# A nanobody against a cyanobacterial EVE domain-containing protein

The target was an EVE domain-containing protein from Cyanobacteriota.

Target sequence: MAYWLLKSEPHVYSYADLERDRQTIWDGVNNNLALKYIRTMQPKDLALIYHTGDERRAIGIAEVISLPYVDPKLDDPKRAVVDVKAVRSLPQPVTLAQIKQDPDFEGFDLIRISRLSVVPVSEVHWQKILKLAEL

Starting nanobody, numbered sequentially rather than by an antibody scheme: QVQLQESGGGLVEAGGSLRLSCLGSGLISSFKLVGWFRQAPGKEREFVASIKGRGDSTNYADSVKGRFTISRDNAKNTVYLQMSSLKPEDTAVYYCAGFSLAYDEVWGQGTQVTVSS

Predicted structure:
């Protein structure tokens, strides 16, 4: 089981939208490193859903429910996607500011690679984020 | 790749109506959000209306609320903007745009709407 953080602009697709839909295709990724990460995902992997823009916070948990496959909207075999389902919202959202000020997150790619929209999360960082979210 | 094509623009008198259409070359329902935007000469492009999900989640700019209605017809693979009570300040090029979840976006070429007084 692996842990991820997935970025979405909430005006386009929010965690509330995912809850309404129950599940969705996590599409639109075009960064080579992010696509490499998507291709390593497996069913049962967990992800934090992170709202970008003005919010800059993790807000909910999703579960990967498919193997990686090629985006059916595109004629480009590099454009991998997965299906995800909503699991639960976080009791307390966890902001980028909280993560940046905590030295235990030094080296976390959310901080190091701000343009990366698919971020691997170590088990240690995952448990720390859950604690900040009061889980 | 899905492409978007607007139609239905033209010249109309103030108080009149027009319906804009946005047709996709592939399934337009596969976008997470489809929106209408407009750009008047010398101004920045601005949001007009959007529709997401199964079509019952809509949003409007304050300047068009109560006058414009966004809708979709999945059988025709089309998103519409019904414009009523048109004003000269609605004069602009109107663009349709579709958005994927992780920042991919597709824009049409635009259709001119001119509202005369």
């Amino acid at each position: 089981m692996a842990y991820w953080l997935l970025k979405s602009e909430p005006h386009v697709y929010s965690y509330a939208d995912l809850e309404r839909d129950r599940q969705t295709i996590w599409d639109g990724v075009n960064n080579n490193l992010a696509l490499k990460y998507i291709r390593t995902m497996q069913p049962k992997d967990l992800a934090l859903i992170y709202h970008t823009g003005d919010e800059r916070r993790a807000i909910g948990i999703a579960e990967v429910i498919s193997l990686p496959y090629v985006d059916p909207k595109l004629d480009d075999p590099k454009r991998a996607v997965v299906d995800v389902k909503a699991v639960r919202s976080l009791p307390q959202p966890v902001t980028l500011a909280q993560i940046k000020q905590d030295p235990d997150f030094e080296g976390f790619d959310l901080i190091r690679i701000s343009r990366l929209s698919v971020v691997p999360v170590s088990e240690v960082h995952w448990q720390k984020i859950l604690k900040l979210a009061e889980l | 790749q899905v492409q978007l094509q607007e139609s239905g623009g033209g010249l109309v008198e103030a108080g009149g109506s027009l319906r804009l259409s946005c047709l996709g070359s592939g399934l337009i329902s596969s976008f997470k959000l489809v929106g209408w935007f407009r750009q008047a000469p010398g101004k920045e492009r601005e949001f007009v209306a959007s529709i997401k999900g199964r079509g019952d989640s809509t949003n409007y700019a304050d300047s068009v609320k109560g006058r414009f209605t966004i809708s979709r017809d999945n059988a025709k693979n089309t998103v519409y903007l019904q414009m009523s009570s048109l004003k000269p300040e609605d004069t602009a090029v109107y663009y349709c745009a579709g958005f994927s979840l992780a920042y991919d976006e597709v824009w049409g070429q635009g259709t001119q709407v001119t509202v005369s007084s």

All structures and binding outcomes here were computed, and none was measured.

## CDR3 along the target's Asp27 and Gly28

The first step, G53S/A102P/Y103F, brought a predicted loss in complex formation. Binder Ala102 had made a backbone-to-backbone hydrogen bond with target Asp27. Proline, which has no amide hydrogen, lost that bond, and the binder's neighbouring Ser100 and Leu101 also lost contacts with Asp27. Binder Phe103 gave up tyrosine's hydrogen bond to target Thr52, while Ser53 made no lasting contact. The disrupted backbone pairing was a plausible cause, and the starting design remained the incumbent.

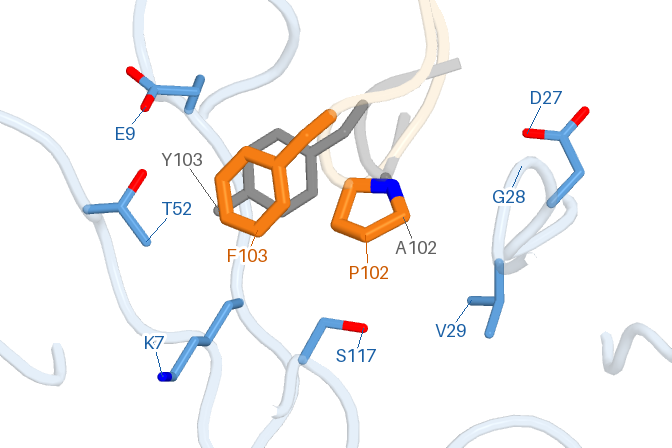
A102P/Y103F near target Asp27, Val29 and Thr52, with old side chains in gray, new ones in orange and target residues in blue. Dashes in these pictures mark polar contacts in a single prediction; the discussion ignores those that don't recur across predictions.

With G53L/L101A/D104G, the binder's modelled hold tightened, and all three mutations were carried forward. Binder Ala101 gave up leucine's packing on target Ser8 and Tyr13, but stayed against Trp26 and made backbone hydrogen bonds to Ser8 and Asp27. Binder Gly104 traded a salt bridge with target Arg79 for backbone pairing with Gly28. Smaller side chains may have let CDR3 settle closer. In CDR2, Leu53 found no partner, but Arg54 gained a salt bridge with target Asp21 and a backbone hydrogen bond to Arg20.

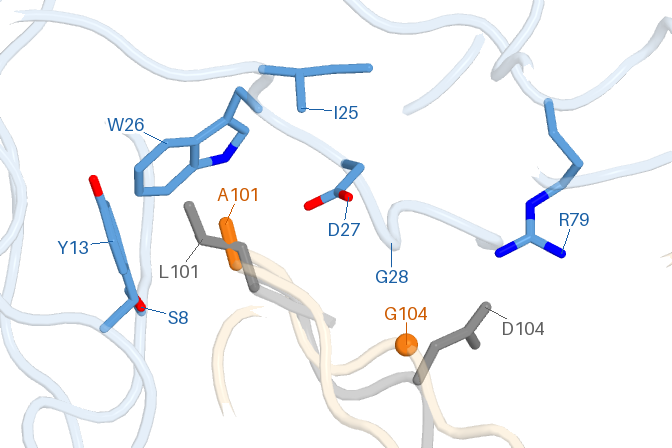
L101A/D104G beside target Ser8, Trp26, Asp27, Gly28 and Arg79.

## CDR2 and the middle of CDR3

After K52Y/R54E/F99Y, predicted affinity worsened. Binder Lys52 and Arg54 had formed salt bridges with Asp17 and Asp21 on a target helix. Both vanished, and the nanobody adopted a different pose, with its Tyr52 on target Thr40 and its Tyr99 near Arg39, Pro68 and Tyr69, away from Val12. Removing two positive charges and adding a negative one probably suited the acidic helix poorly.

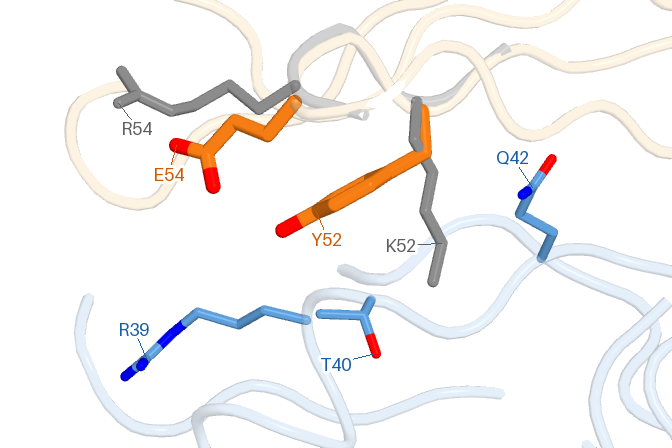
K52Y/R54E near target Arg39, Thr40 and Gln42, with the old binder laid onto the new pose.

G55T/Y103G roughly matched the incumbent in the predictions and was not kept. Binder Thr55 packed against target Arg20, which glycine had only grazed, while binder Arg54 lost its hydrogen bond to that residue. Binder Gly103 surrendered tyrosine's contacts with target Glu9, Thr52 and Ser117. Either the changes offset each other or the ring had contributed little.

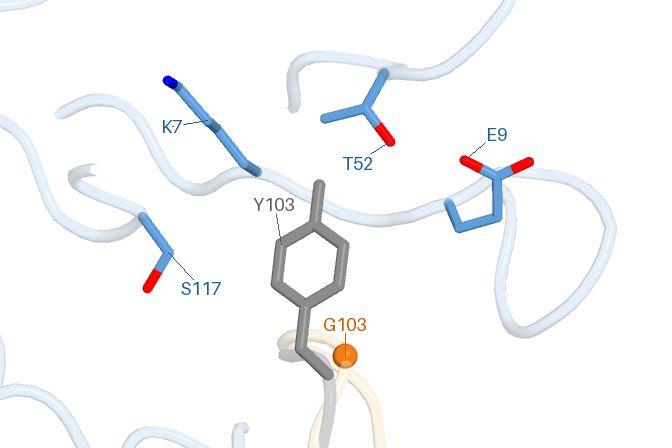
Y103G beside target Lys7, Glu9, Thr52 and Ser117.

With A102G/Y103F, computed binding improved, giving a new incumbent. Binder Gly102 lost its packing on target Val29 but preserved the backbone bond to Asp27. Binder Phe103 lost the hydrogen bond to target Thr52 and lay against Lys7, Ser8, Glu9 and Ser117, while binder Ala101 gained contact with target Tyr13. Glycine may have eased the loop's fit, although the two mutations were not separated.

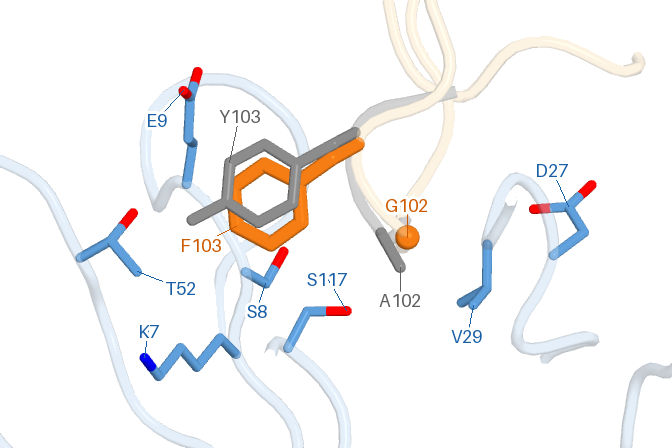
A102G/Y103F among target Lys7, Ser8, Glu9, Asp27, Val29 and Ser117.

## CDR1 and CDR3 around the target's Val12 and Asp27

K32R/S100T meant a predicted loss for the complex. In CDR1, Arg32 reproduced lysine's hydrogen bonds to target Thr24 and the Ile25 backbone, along with its salt bridge to Asp27, losing only the packing on Thr24. Binder Thr100 even added a hydrogen bond to the target's Asp27 backbone. These contacts did not readily explain the decline.

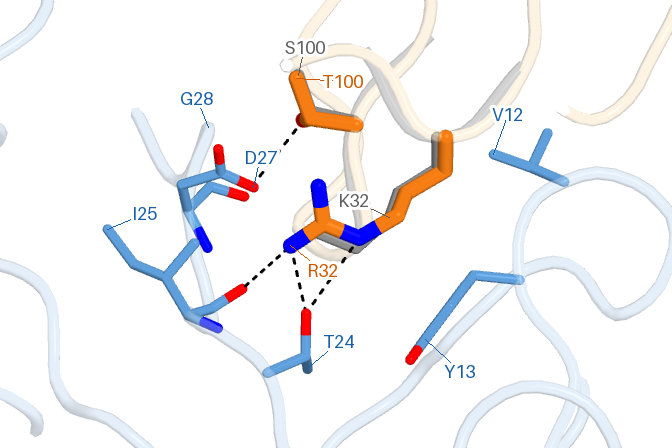
K32R/S100T near target Tyr13, Thr24, Ile25 and Asp27.

Under L33A/F103G, the modelled hold was essentially unchanged, so the incumbent stayed. Binder Ala33 still reached target Val12, as leucine had, and binder Lys32 gained contact with Val12 while losing its bond to Ile25. Binder Gly103 abandoned the ring's packing and only brushed target Asp27 and Gly28. Again, an aromatic side chain at 103 looked dispensable.

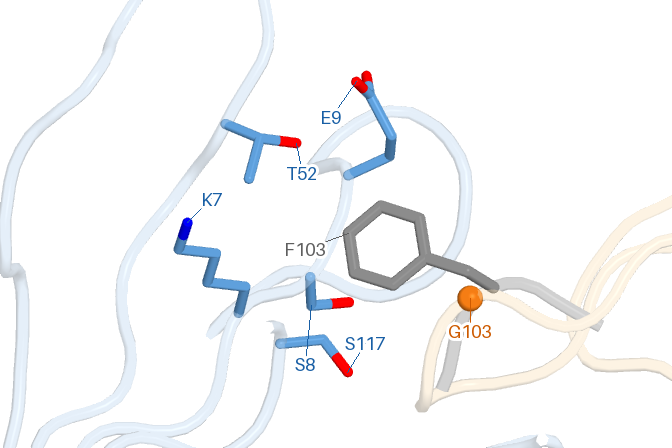
F103G beside target Lys7, Ser8, Glu9 and Ser117.

Predicted affinity fell sharply with S100H/G102M. Binder Ser100 and Gly102 had both sat against target Asp27, one by packing and the other through its backbone. The variant could not be placed reliably, so its contacts were unknown. Two larger side chains may simply have found no room along this closely fitted stretch.

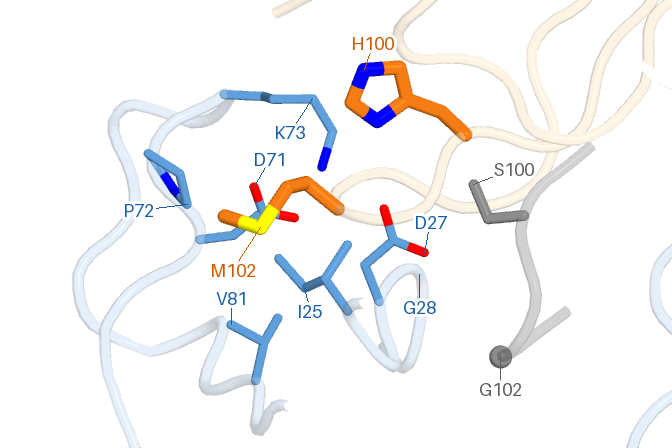
S100H/G102M near target Ile25, Asp27 and Gly28, with the variant laid onto the earlier design's pose.

L33A/G55T/F103G stood about level with the incumbent in the models and was set aside. Binder Ala33 and Gly103 behaved as before, while Thr55 leaned on target Arg20 and binder Arg54 again lost its hydrogen bond there. Since L33A/F103G had fared similarly, adding threonine appeared to bring no net benefit.

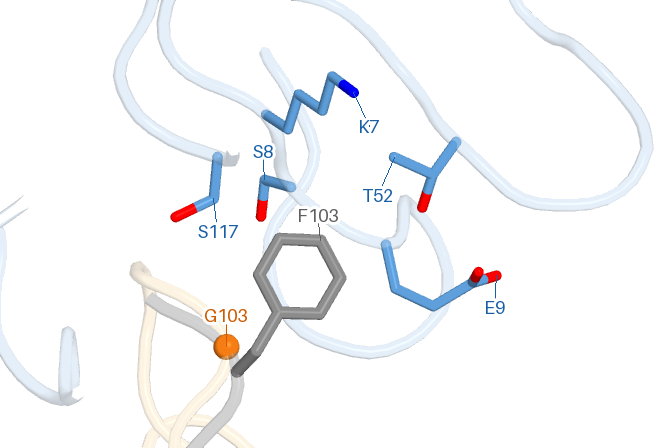
F103G with target Lys7, Ser8, Glu9, Thr52 and Ser117.

With L33I/G55S/G102I, computed binding deteriorated severely. Binder Ile102 packed on target Gly28 and Val29 but lost the backbone bond to Asp27, and the pose shifted. Binder Ile33 no longer held target Val12, Ser55 had no stable partner, and Lys32 came away from target Thr24. A branched side chain at 102 may have pushed the loop out of register, though the other mutations could have contributed.

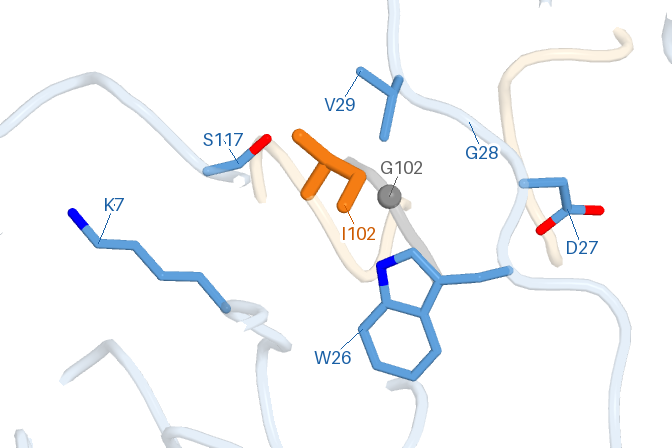
G102I beside target Trp26, Asp27, Gly28 and Val29.

The predicted consequence of K32R/L33F/F99Y/A101F was a large loss, and no trustworthy pose emerged. In the incumbent, Leu33 and Phe99 had shared target Val12, Ala101 had rested on Tyr13 and Trp26, and Lys32 had lain alongside on Tyr13. Enlarging all four at once probably overcrowded this patch, but no single mutation could be blamed.

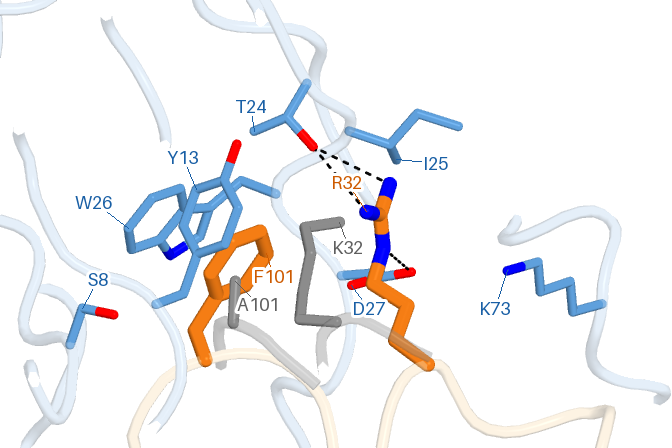
K32R/A101F near target Tyr13, Thr24, Trp26 and Asp27.

S29T/L33A/G55T left the modelled hold much as it was and was not adopted. Binder position 29 made no persistent contact as either serine or threonine. Binder Ala33 kept target Val12 and Thr55 again met Arg20, while small gains and losses nearby seemed to balance.

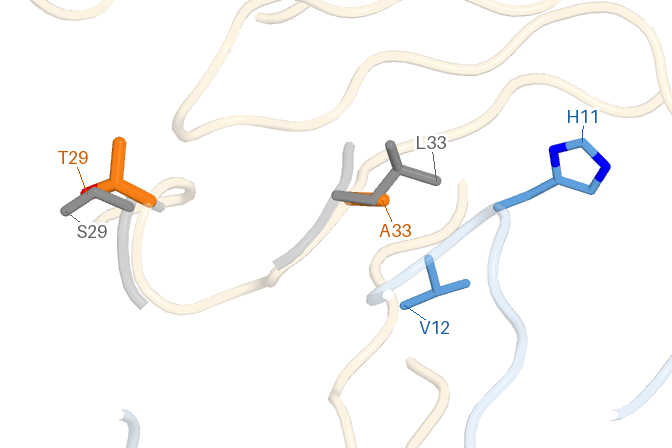
S29T/L33A with target His11 and Val12.

With K32L/F99L/S100K/F103H, expected affinity dropped steeply, and the complex could not be modelled with confidence. Leucine could not supply binder Lys32's side-chain hydrogen bonds or its salt bridge with target Asp27. The step also replaced the binder's rings on target Val12 and beside Glu9, and put a long lysine where Ser100 had fitted against Asp27. Any of these might have mattered.

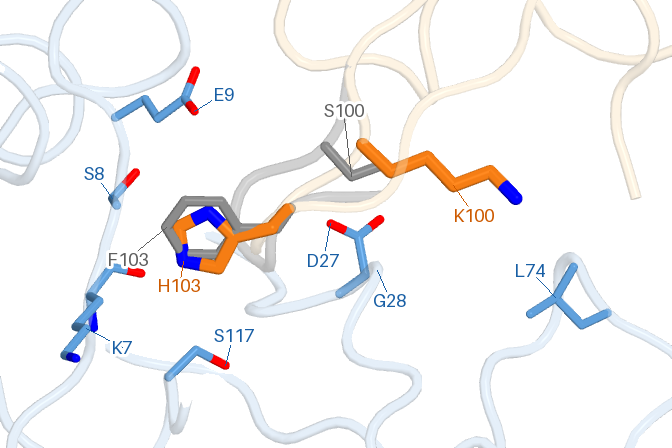
S100K/F103H near target Lys7, Glu9, Asp27 and Gly28, with the variant laid onto the earlier design's pose.

## The CDR2 edge and the CDR3 backbone

G55Q/G104N underperformed the incumbent in the predictions. Binder Gln55 packed on target Asp17 and Arg20 and hydrogen-bonded to Asp21, while binder Asn104 kept the backbone bond to target Gly28 and added packing. Meanwhile, binder Arg54 lost its bond to target Arg20, and Ala101 left target Tyr13. Those same losses had been tolerated with S29T/L33A/G55T, so the cause remained unclear.

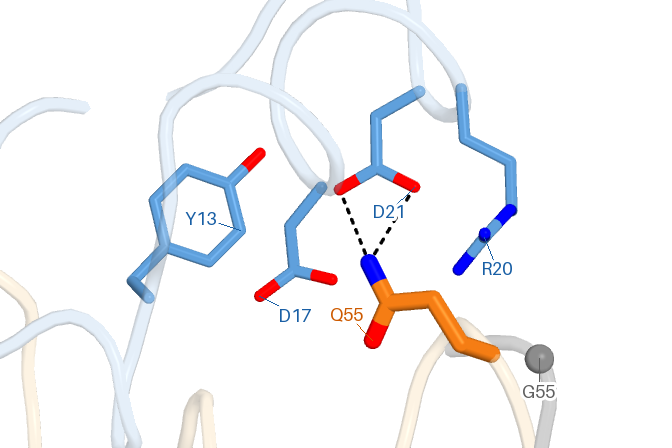
G55Q beside target Tyr13, Asp17, Arg20 and Asp21.

With A101P/G104D, computed binding held about steady and the incumbent was retained. Binder Pro101 packed on target Tyr13 and Trp26 as alanine had, suggesting that a compact nonpolar residue was enough. Binder Asp104 restored the salt bridge with target Arg79 while keeping the backbone bond to Gly28. An exposed salt bridge often does little more than repay the cost of shedding water, which may have applied here.

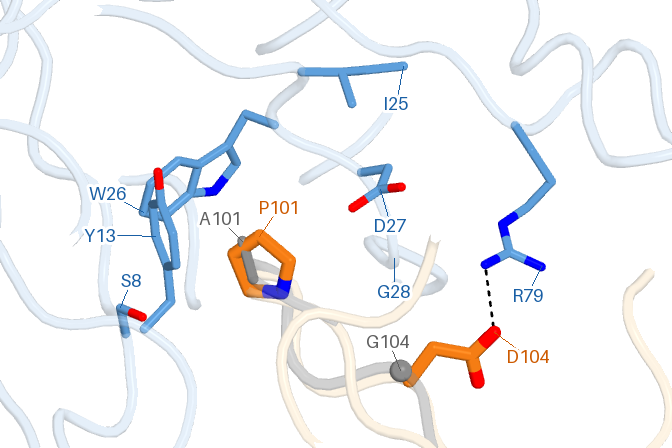
A101P/G104D near target Tyr13, Trp26, Gly28 and Arg79.

S29T/L33A/D56G/F103G produced a predicted gain and became the incumbent. Binder Ala33 stayed on target Val12, joined by Lys32, which loosened its contacts with Thr24 and Ile25. Binder Gly103 again shed the ring's packing, and Lys52 gained target His11. L33A/F103G alone had been neutral, pointing to the addition of S29T and D56G, yet neither position made steady contact before or after. Removing binder Asp56 might have reduced repulsion from the acidic helix or relaxed CDR2, but that mutation was never isolated.

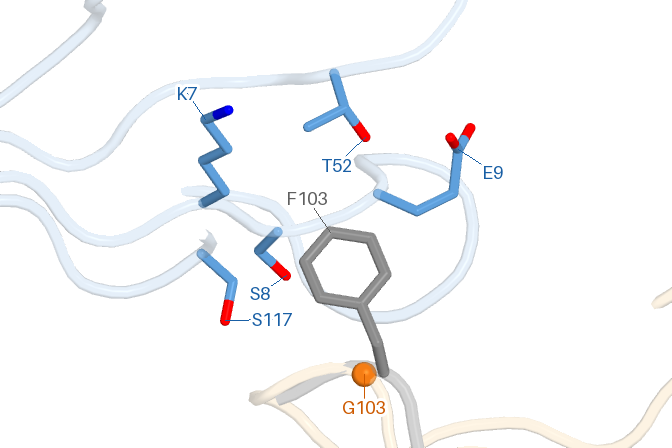
F103G near target Lys7, Ser8, Glu9 and Ser117.

With G55S/G102A, the modelled hold loosened. Binder Ser55 packed on target Arg20. Binder Ala102 kept the backbone bond to target Asp27 and added packing on Gly28 and Val29, while binder Lys32 recovered contacts with target Thr24, Ile25 and Asp27. However, binder Ala101 lost target Tyr13. Even a methyl group at 102 may have disturbed the loop's seating, although serine's share was unknown.

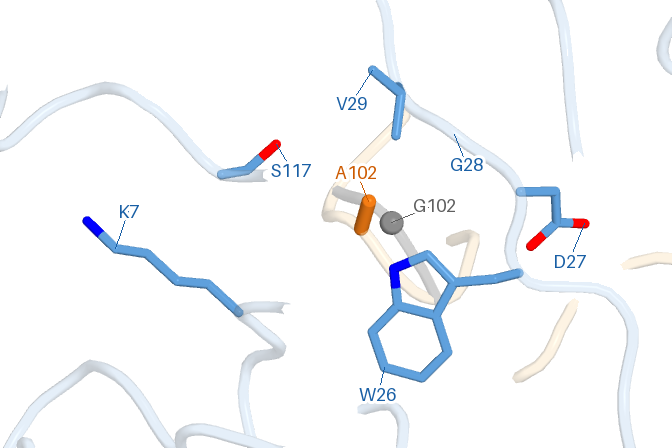
G102A beside target Trp26, Asp27, Gly28 and Val29.

## The whole interface

The best design came from the S29T/L33A/D56G/F103G step. It had a confidently modelled interface and was predicted to bind far better than the start, from which it differed by S29T/L33A/G53L/D56G/L101A/A102G/Y103G/D104G.

Final sequence: QVQLQESGGGLVEAGGSLRLSCLGSGLITSFKAVGWFRQAPGKEREFVASIKLRGGSTNYADSVKGRFTISRDNAKNTVYLQMSSLKPEDTAVYYCAGFSAGGGEVWGQGTQVTVSS

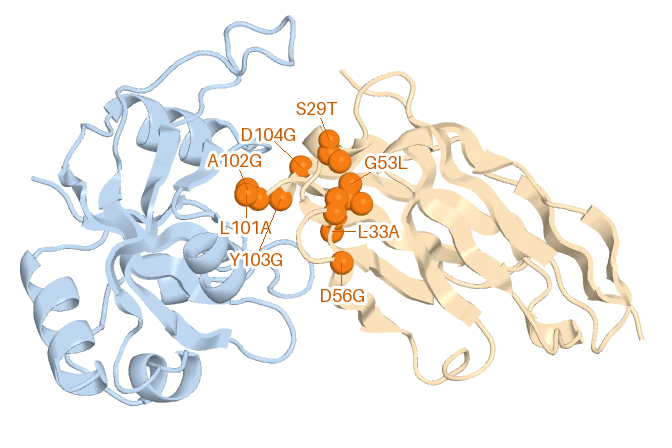
The final complex, with the target in pale blue, the binder in pale orange and side chains that differ from the start as orange spheres.

The predictions favored a slim CDR3 whose backbone paired with the target's Ser8, Asp27 and Gly28. That meant a small serine at binder position 100, a compact nonpolar residue at 101 against target Tyr13 and Trp26, and glycine at 102. Every step that enlarged 102 fared worse, though always alongside other mutations. Position 103 needed no ring, and 104 could be glycine or, alongside Pro101, aspartate.

Around that loop, the models favored covering target Val12 with binder Phe99 and alanine or leucine at 33, and keeping binder Lys32 against target Tyr13 and Thr24. They also favored positive side chains at binder positions 52 and 54, facing target Asp17 and Asp21, and possibly no acid at 56. Side chains at binder position 55 added contacts without evident benefit. The changes to avoid, by these predictions, were bulk at 100 or 102, proline at 102, crowding around target Val12 and Tyr13, and loss of the positive charges facing the helix.